# Side-chain recognition of a HEPN domain protein

The target is the SAV_6107 family HEPN domain-containing protein from Sciscionella.

Target sequence: MSALIDFPVGVRRGPGRVLERKVAFDPASAAVPLLREADRALLEAEWEAEPTGKFTSAYLAALRGAAAMLALRGRPHRGRSKPTSAWLLLSKVAPELGEWAEIFAAVSPVNAAVSAGIHKPMTAGFAEDMVRKTGQFLAVVERAMPQREP

Starting minibinder: NDAVDYIYFWLSIIQEFIKSGDLEMADMYLRILDFLEKKLERAREEISEEEYRELKREIEKTRREIRRMKRRR

Folding the sequences together gives this model.
Amino acid sequence: MSALIDFPVGVRRGPGRVLERKVAFDPASAAVPLLREADRALLEAEWEAEPTGKFTSAYLAALRGAAAMLALRGRPHRGRSKPTSAWLLLSKVAPELGEWAEIFAAVSPVNAAVSAGIHKPMTAGFAEDMVRKTGQFLAVVERAMPQREP
Amino acid sequence: NDAVDYIYFWLSIIQEFIKSGDLEMADMYLRILDFLEKKLERAREEISEEEYRELKREIEKTRREIRRMKRRR
Repeated sequence: MSALIDFPVGVRRGPGRVLERKVAFDPASAAVPLLREADRALLEAEWEAEPTGKFTSAYLAALRGAAAMLALRGRPHRGRSKPTSAWLLLSKVAPELGEWAEIFAAVSPVNAAVSAGIHKPMTAGFAEDMVRKTGQFLAVVERAMPQREP
Repeated sequence: NDAVDYIYFWLSIIQEFIKSGDLEMADMYLRILDFLEKKLERAREEISEEEYRELKREIEKTRREIRRMKRRR
């Protein structure tokens, strides 16, 4: 009998890496990578000089943060819901973020137009304001998240 | 019946990313859709045939939208 039978395994397990290797996928586990990608998109937006690209990167960062919150808190209690705005879902799942949800919902059509190639001129100030708001939003999202292992 | 709400909840989130043209997370969206399909199958006896077909169609439509988006990039 070997007290160190585990040493022949050959595979080092780190926290979280077991989830990546063999664990069945659970949409709630998307919260961490969504937040990571939200932070990345915000950094990209901060460095982007072109206003439209700056805006779309900032909006995407906000959307990834919202999706992270939705992934962790789950769905509203309302039955038989048809597909709806992610921002409306956010305001229902996280009422403390409701004013943020309204802000991003108001610019959602602008982002959709840009993504479709049908976009209007955008000022640098408008894009910079979106970056600032997204940064504030993500800080709130991150503080509201439950503590997780590093 | 809770499965129906759960599936629509995630479809709403994914559709928002599709509207935004977000290809960076496309593989994650596809994995979520696979999970939703399995959840739908497990709940089949608990929902109407109409709801089942509607959700199946919405999941497939969403998967196709993501694949189309990936081809353009």

All structures and binding outcomes here are computed predictions, untested by experiment.

## Helix contacts near target Pro83 and Phe25

The first step changes binder glutamine 15 to arginine. The takeaway is that predicted binding deteriorates relative to the template, the best design so far. In helix 1, Gln15 has no steady partner, and arginine only grazes target Pro83. Elsewhere, binder Glu24 loses its salt bridge to target Arg40, so the cost may be indirect.

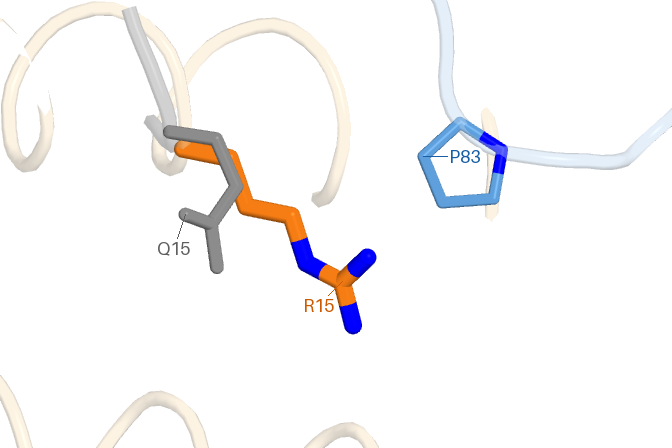
Glutamine 15 to arginine beside target Pro83, with the old side chain gray, the new one orange and target residues blue. The close-ups each come from a single predicted structure, whose polar contacts are dashed; the text goes by what most predictions agree on, which may be fewer bonds.

Changing isoleucine 32 to phenylalanine and glutamate 51 to valine produces far looser predicted binding than the template's. The ring in helix 2 keeps target Phe25 and Pro27 and adds Ala30, while position 51 in helix 3 gives up a faint contact with target Arg80. Binder Asp2 loses its salt bridge to target Arg75. Neither substitution can be blamed alone.

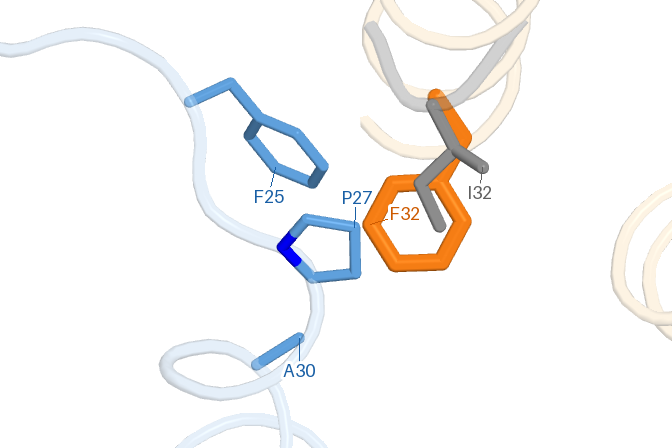
Isoleucine 32 to phenylalanine, with target Phe25, Pro27 and Ala30.

The serine 12 to alanine variant seems, in prediction, to bind much less strongly than the template. Ser12 in helix 1 rests against target Pro83 and Thr84 and hydrogen-bonds to the Thr84 backbone. Alanine merely brushes target Leu89, suggesting that the missing hydroxyl anchors the helix to this loop.

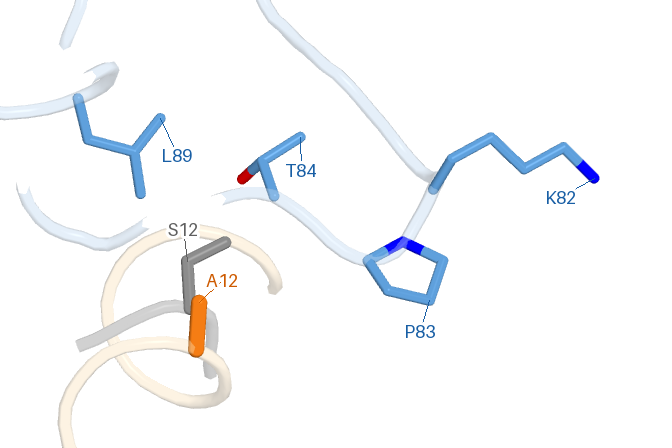
Serine 12 to alanine, with target Pro83, Thr84 and Leu89.

## Helix 1 facing target Arg75 and Leu63

For tyrosine 6 to aspartate with glutamate 45 to glycine, the takeaway is that predicted binding holds steady. Asp6 replaces tyrosine's glancing contacts with a salt bridge to target Arg75, while binder position 45 has no steady partner either way. The pair brings no net gain and is not carried forward.

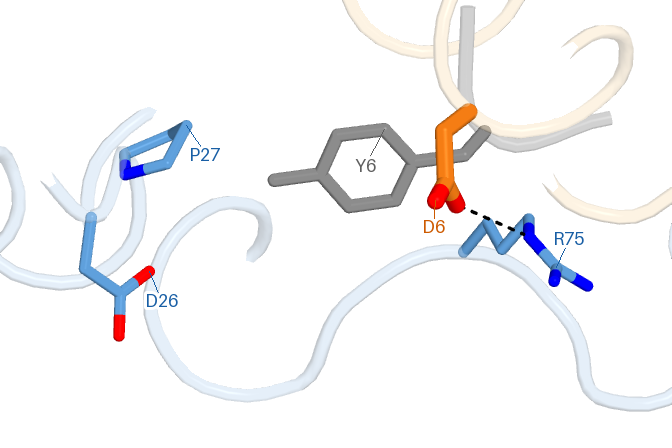
Tyrosine 6 to aspartate, with target Asp26, Pro27 and Arg75.

Glutamate 16 to aspartate, compared with the template, produces far looser modelled binding. Binder Glu16 lies against target Leu63 and Ala86 and hydrogen-bonds to Ser108 and the Ala86 backbone. Aspartate retains only Leu63. Its charge is the same, but its shorter side chain probably cannot reach those polar partners.

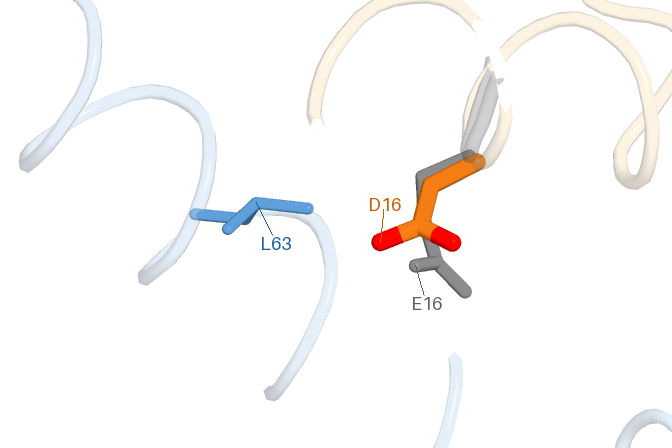
Glutamate 16 to aspartate near target Leu63, with the old binder laid onto the new pose.

With phenylalanine 17 to valine and isoleucine 32 to lysine, the binder is expected to hold the target much less strongly. The original residues cover target Leu60, Leu63, Arg64 and Ala67, and Phe25 and Pro27, respectively. The variant cannot be placed reliably, so lost nonpolar contact is only a plausible explanation.

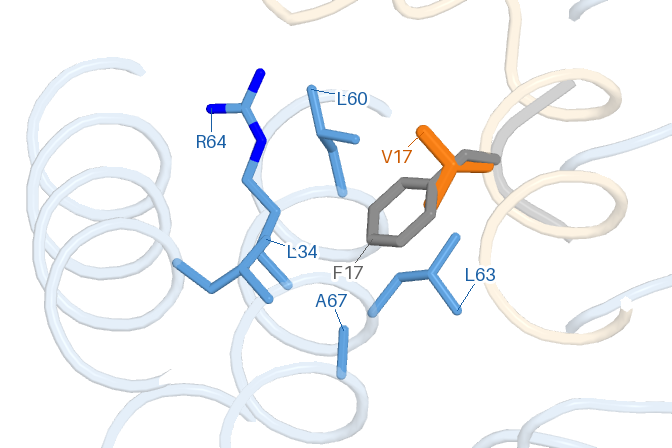
Phenylalanine 17 to valine, with target Leu60, Leu63, Arg64 and Ala67.

## Around the binder's connecting loop

The next step changes serine 20 to alanine and methionine 28 to leucine, and the takeaway is that predicted binding improves. Ala20 keeps the hydrogen bond to target Ser115, which uses the binder's backbone. In helix 2, Met28 meets target Ala30, whereas leucine also reaches Phe25 and Leu34. A closer nonpolar fit may help, although the effects are not separated. Both substitutions enter the template.

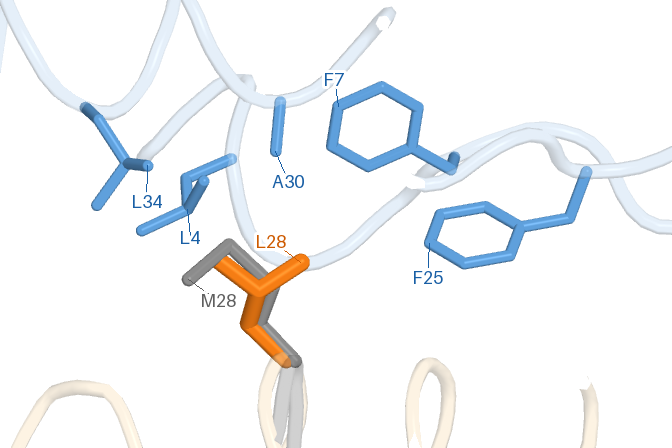
Methionine 28 to leucine, with target Phe25, Ala30 and Leu34.

Glutamate 24 to asparagine with leucine 28 to proline produces far looser computed binding than this new template. Asn24 in the loop escapes the like charge of target Glu44 but forfeits a salt bridge to Arg64. Pro28 loses all of leucine's contacts and, lacking a backbone amide hydrogen, may also disturb helix 2.

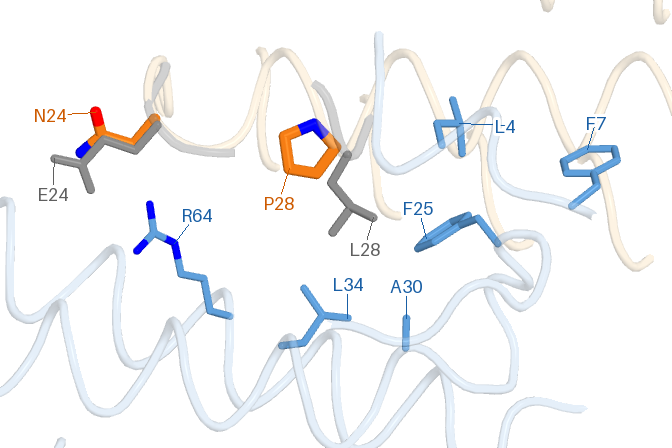
Leucine 28 to proline and glutamate 24 to asparagine, with target Phe25, Ala30, Leu34 and Arg64.

## The target loop around Arg75 and Pro76

The aspartate 5 to tyrosine variant seems, as modelled, to bind less strongly than the template. Binder Asp5 sits against target Arg75, whereas tyrosine only skims His77 through Arg80. Binder Ser12 shifts its hydrogen bond from the backbone of target Thr84 to that of Pro83, and binder Glu16 loses its bond to target Ala86. A small acid may better suit this arginine-rich loop.

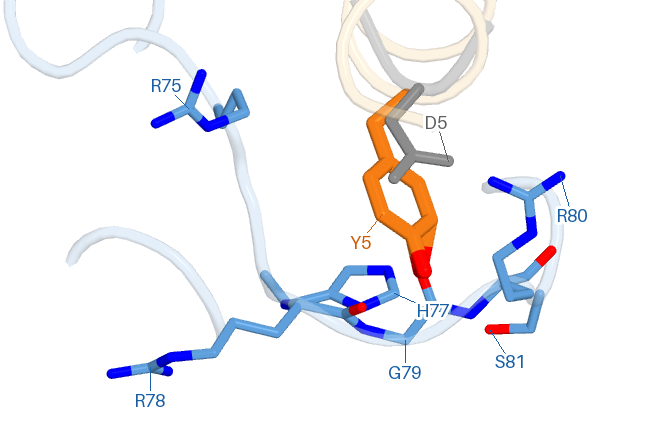
Aspartate 5 to tyrosine, with target Arg75 and His77 through Ser81.

For phenylalanine 9 to glutamine, the takeaway is that predicted binding deteriorates sharply. From helix 1, Phe9 nestles among target Leu70, Gly74, Arg75, Pro76 and Leu89. Glutamine keeps only Leu89, probably because a flexible polar chain replaces a broad nonpolar face poorly.

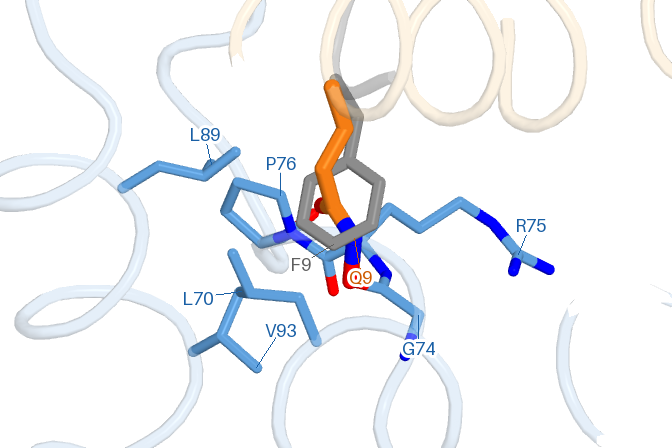
Phenylalanine 9 to glutamine, with target Leu70, Arg75, Pro76 and Leu89.

Phenylalanine 9 to tryptophan, compared with the template, produces far looser predicted binding. Tryptophan keeps all of phenylalanine's partners and adds target Val93, so the contacts do not explain the loss. The site may be selective for shape as well as nonpolar character.

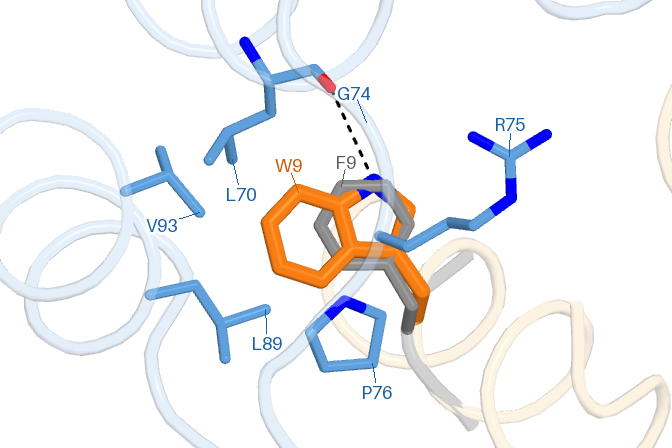
Phenylalanine 9 to tryptophan, with target Leu70, Pro76, Leu89 and Val93.

## The target helices bearing Leu34 and Arg64

The phenylalanine 17 to isoleucine variant seems, in prediction, to bind about as strongly as the template. Phe17 in helix 1 meets target Leu63, Arg64 and Ala67, and isoleucine keeps only Leu63. In possible compensation, binder Ile13 picks up target Ala67, and binder Asp5 forms a salt bridge with target Arg80. The template keeps Phe17.

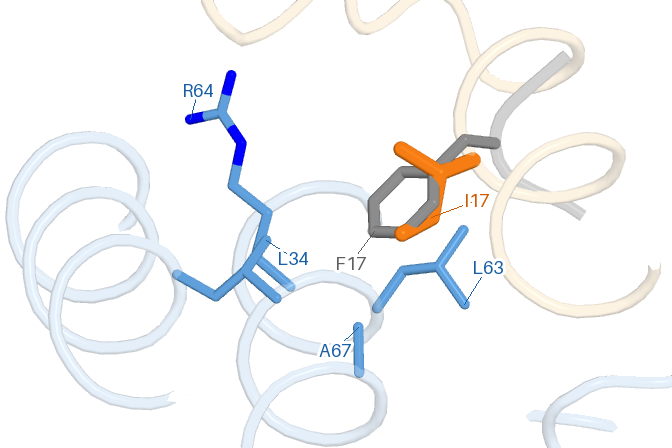
Phenylalanine 17 to isoleucine, with target Leu63, Arg64 and Ala67.

The takeaway for leucine 28 to alanine is that modelled binding deteriorates greatly. Alanine no longer reaches target Phe25, Ala30 or Leu34, and binder Ile32 lets go of target Pro27. Helix 2 apparently needs a sizeable nonpolar side chain here.

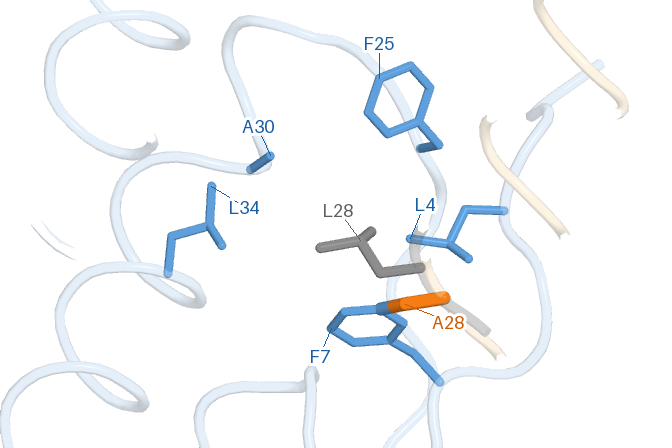
Leucine 28 to alanine, with target Phe25, Ala30 and Leu34.

Aspartate 22 to glutamine in the binder's loop produces far looser predicted binding than the template's. Asp22 touches target Leu60 and forms a salt bridge with Arg64, to which neutral glutamine offers only a hydrogen bond. The binder shifts, and its Phe9 loses target Gly74 and Arg75, suggesting that the charge pair helps position the wider interface.

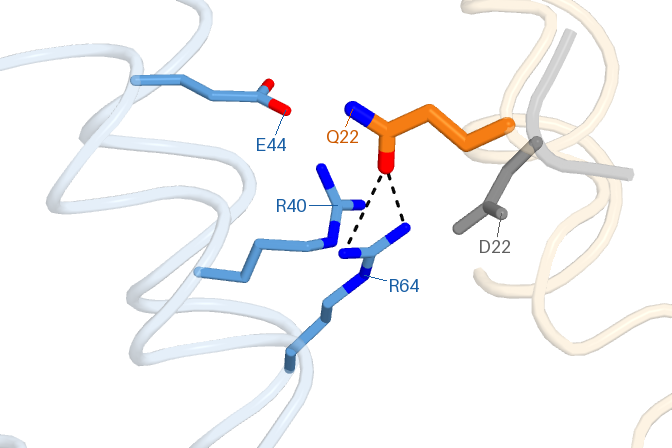
Aspartate 22 to glutamine near target Arg40, Glu44 and Arg64, with the old binder laid onto the new pose.

A variant combining glutamate 16 to tyrosine and methionine 25 to alanine seems, as computed, to bind much less strongly than the template. Tyr16 loses glutamate's hold on target Leu63 and Ala86, and Ala25 in the loop loses methionine's contacts with target Leu34, Glu37 and Arg64. The binder also moves, and either substitution could be responsible.

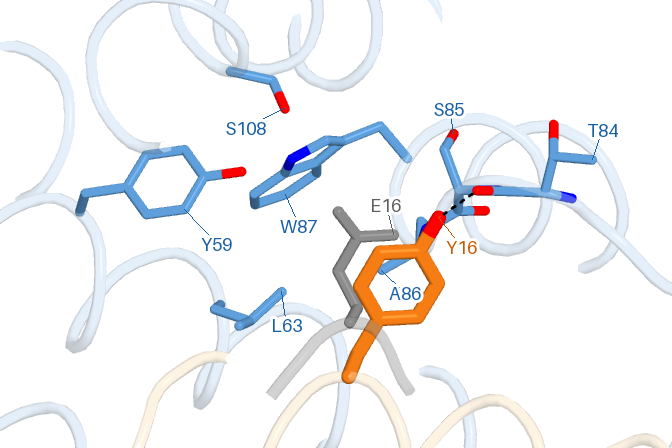
Glutamate 16 to tyrosine, with target Leu63, Ala86 and Ser108.

For phenylalanine 17 to leucine, the takeaway is that predicted binding improves. Leucine keeps target Leu63 and Arg64 and leaves Ala67 to binder Ile13. Binder Met25 gains target Pro33, although binder Leu28 loses target Leu34. Leucine may let its neighbours settle while retaining the Arg64 contact that isoleucine lacks. It joins the template.

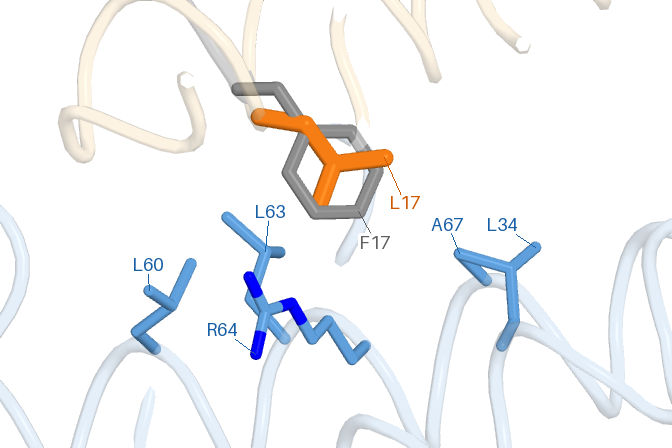
Phenylalanine 17 to leucine, with target Leu63, Arg64 and Ala67.

## The interface as a whole

The best design carries serine 20 to alanine, methionine 28 to leucine and phenylalanine 17 to leucine, and is predicted to bind far better than the start.

Final sequence: NDAVDYIYFWLSIIQELIKAGDLEMADLYLRILDFLEKKLERAREEISEEEYRELKREIEKTRREIRRMKRRR

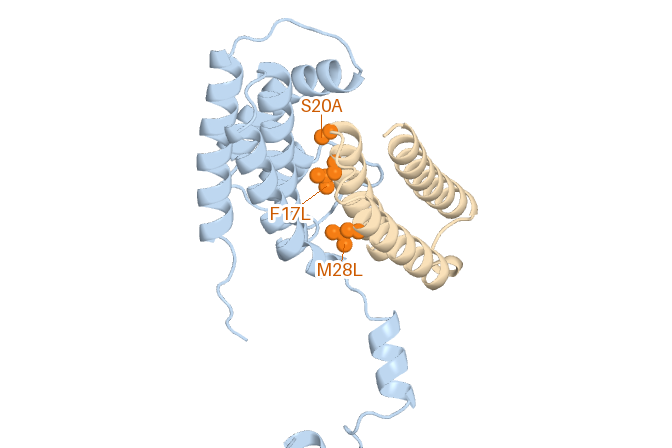
The final complex, with the target pale blue, the binder pale orange and side chains that differ from the start as orange spheres.

Along binder helix 1, the predictions favor phenylalanine at 9 against target Leu70 and Leu89, and leucine at 17 against target Leu63 and Arg64. They also favor precise polar anchors: serine at 12 and glutamate at 16 for the backbones of target Thr84 and Ala86, and aspartates at 5 and, in the loop, 22 for target Arg75 and Arg64.

In helix 2, they favor a substantial nonpolar residue such as leucine at 28. Binder Ile32 and Phe35 cover target Phe25 and Pro27, and loop Met25 covers target Leu34, though none of these is tested alone.

The predictions argue against shortening binder residues 16 or 28, removing the hydroxyl at 12 or the charge at 22, and placing glutamine or tryptophan at 9, tyrosine at 5 or arginine at 15. Fit and reach appear to matter more than added bulk.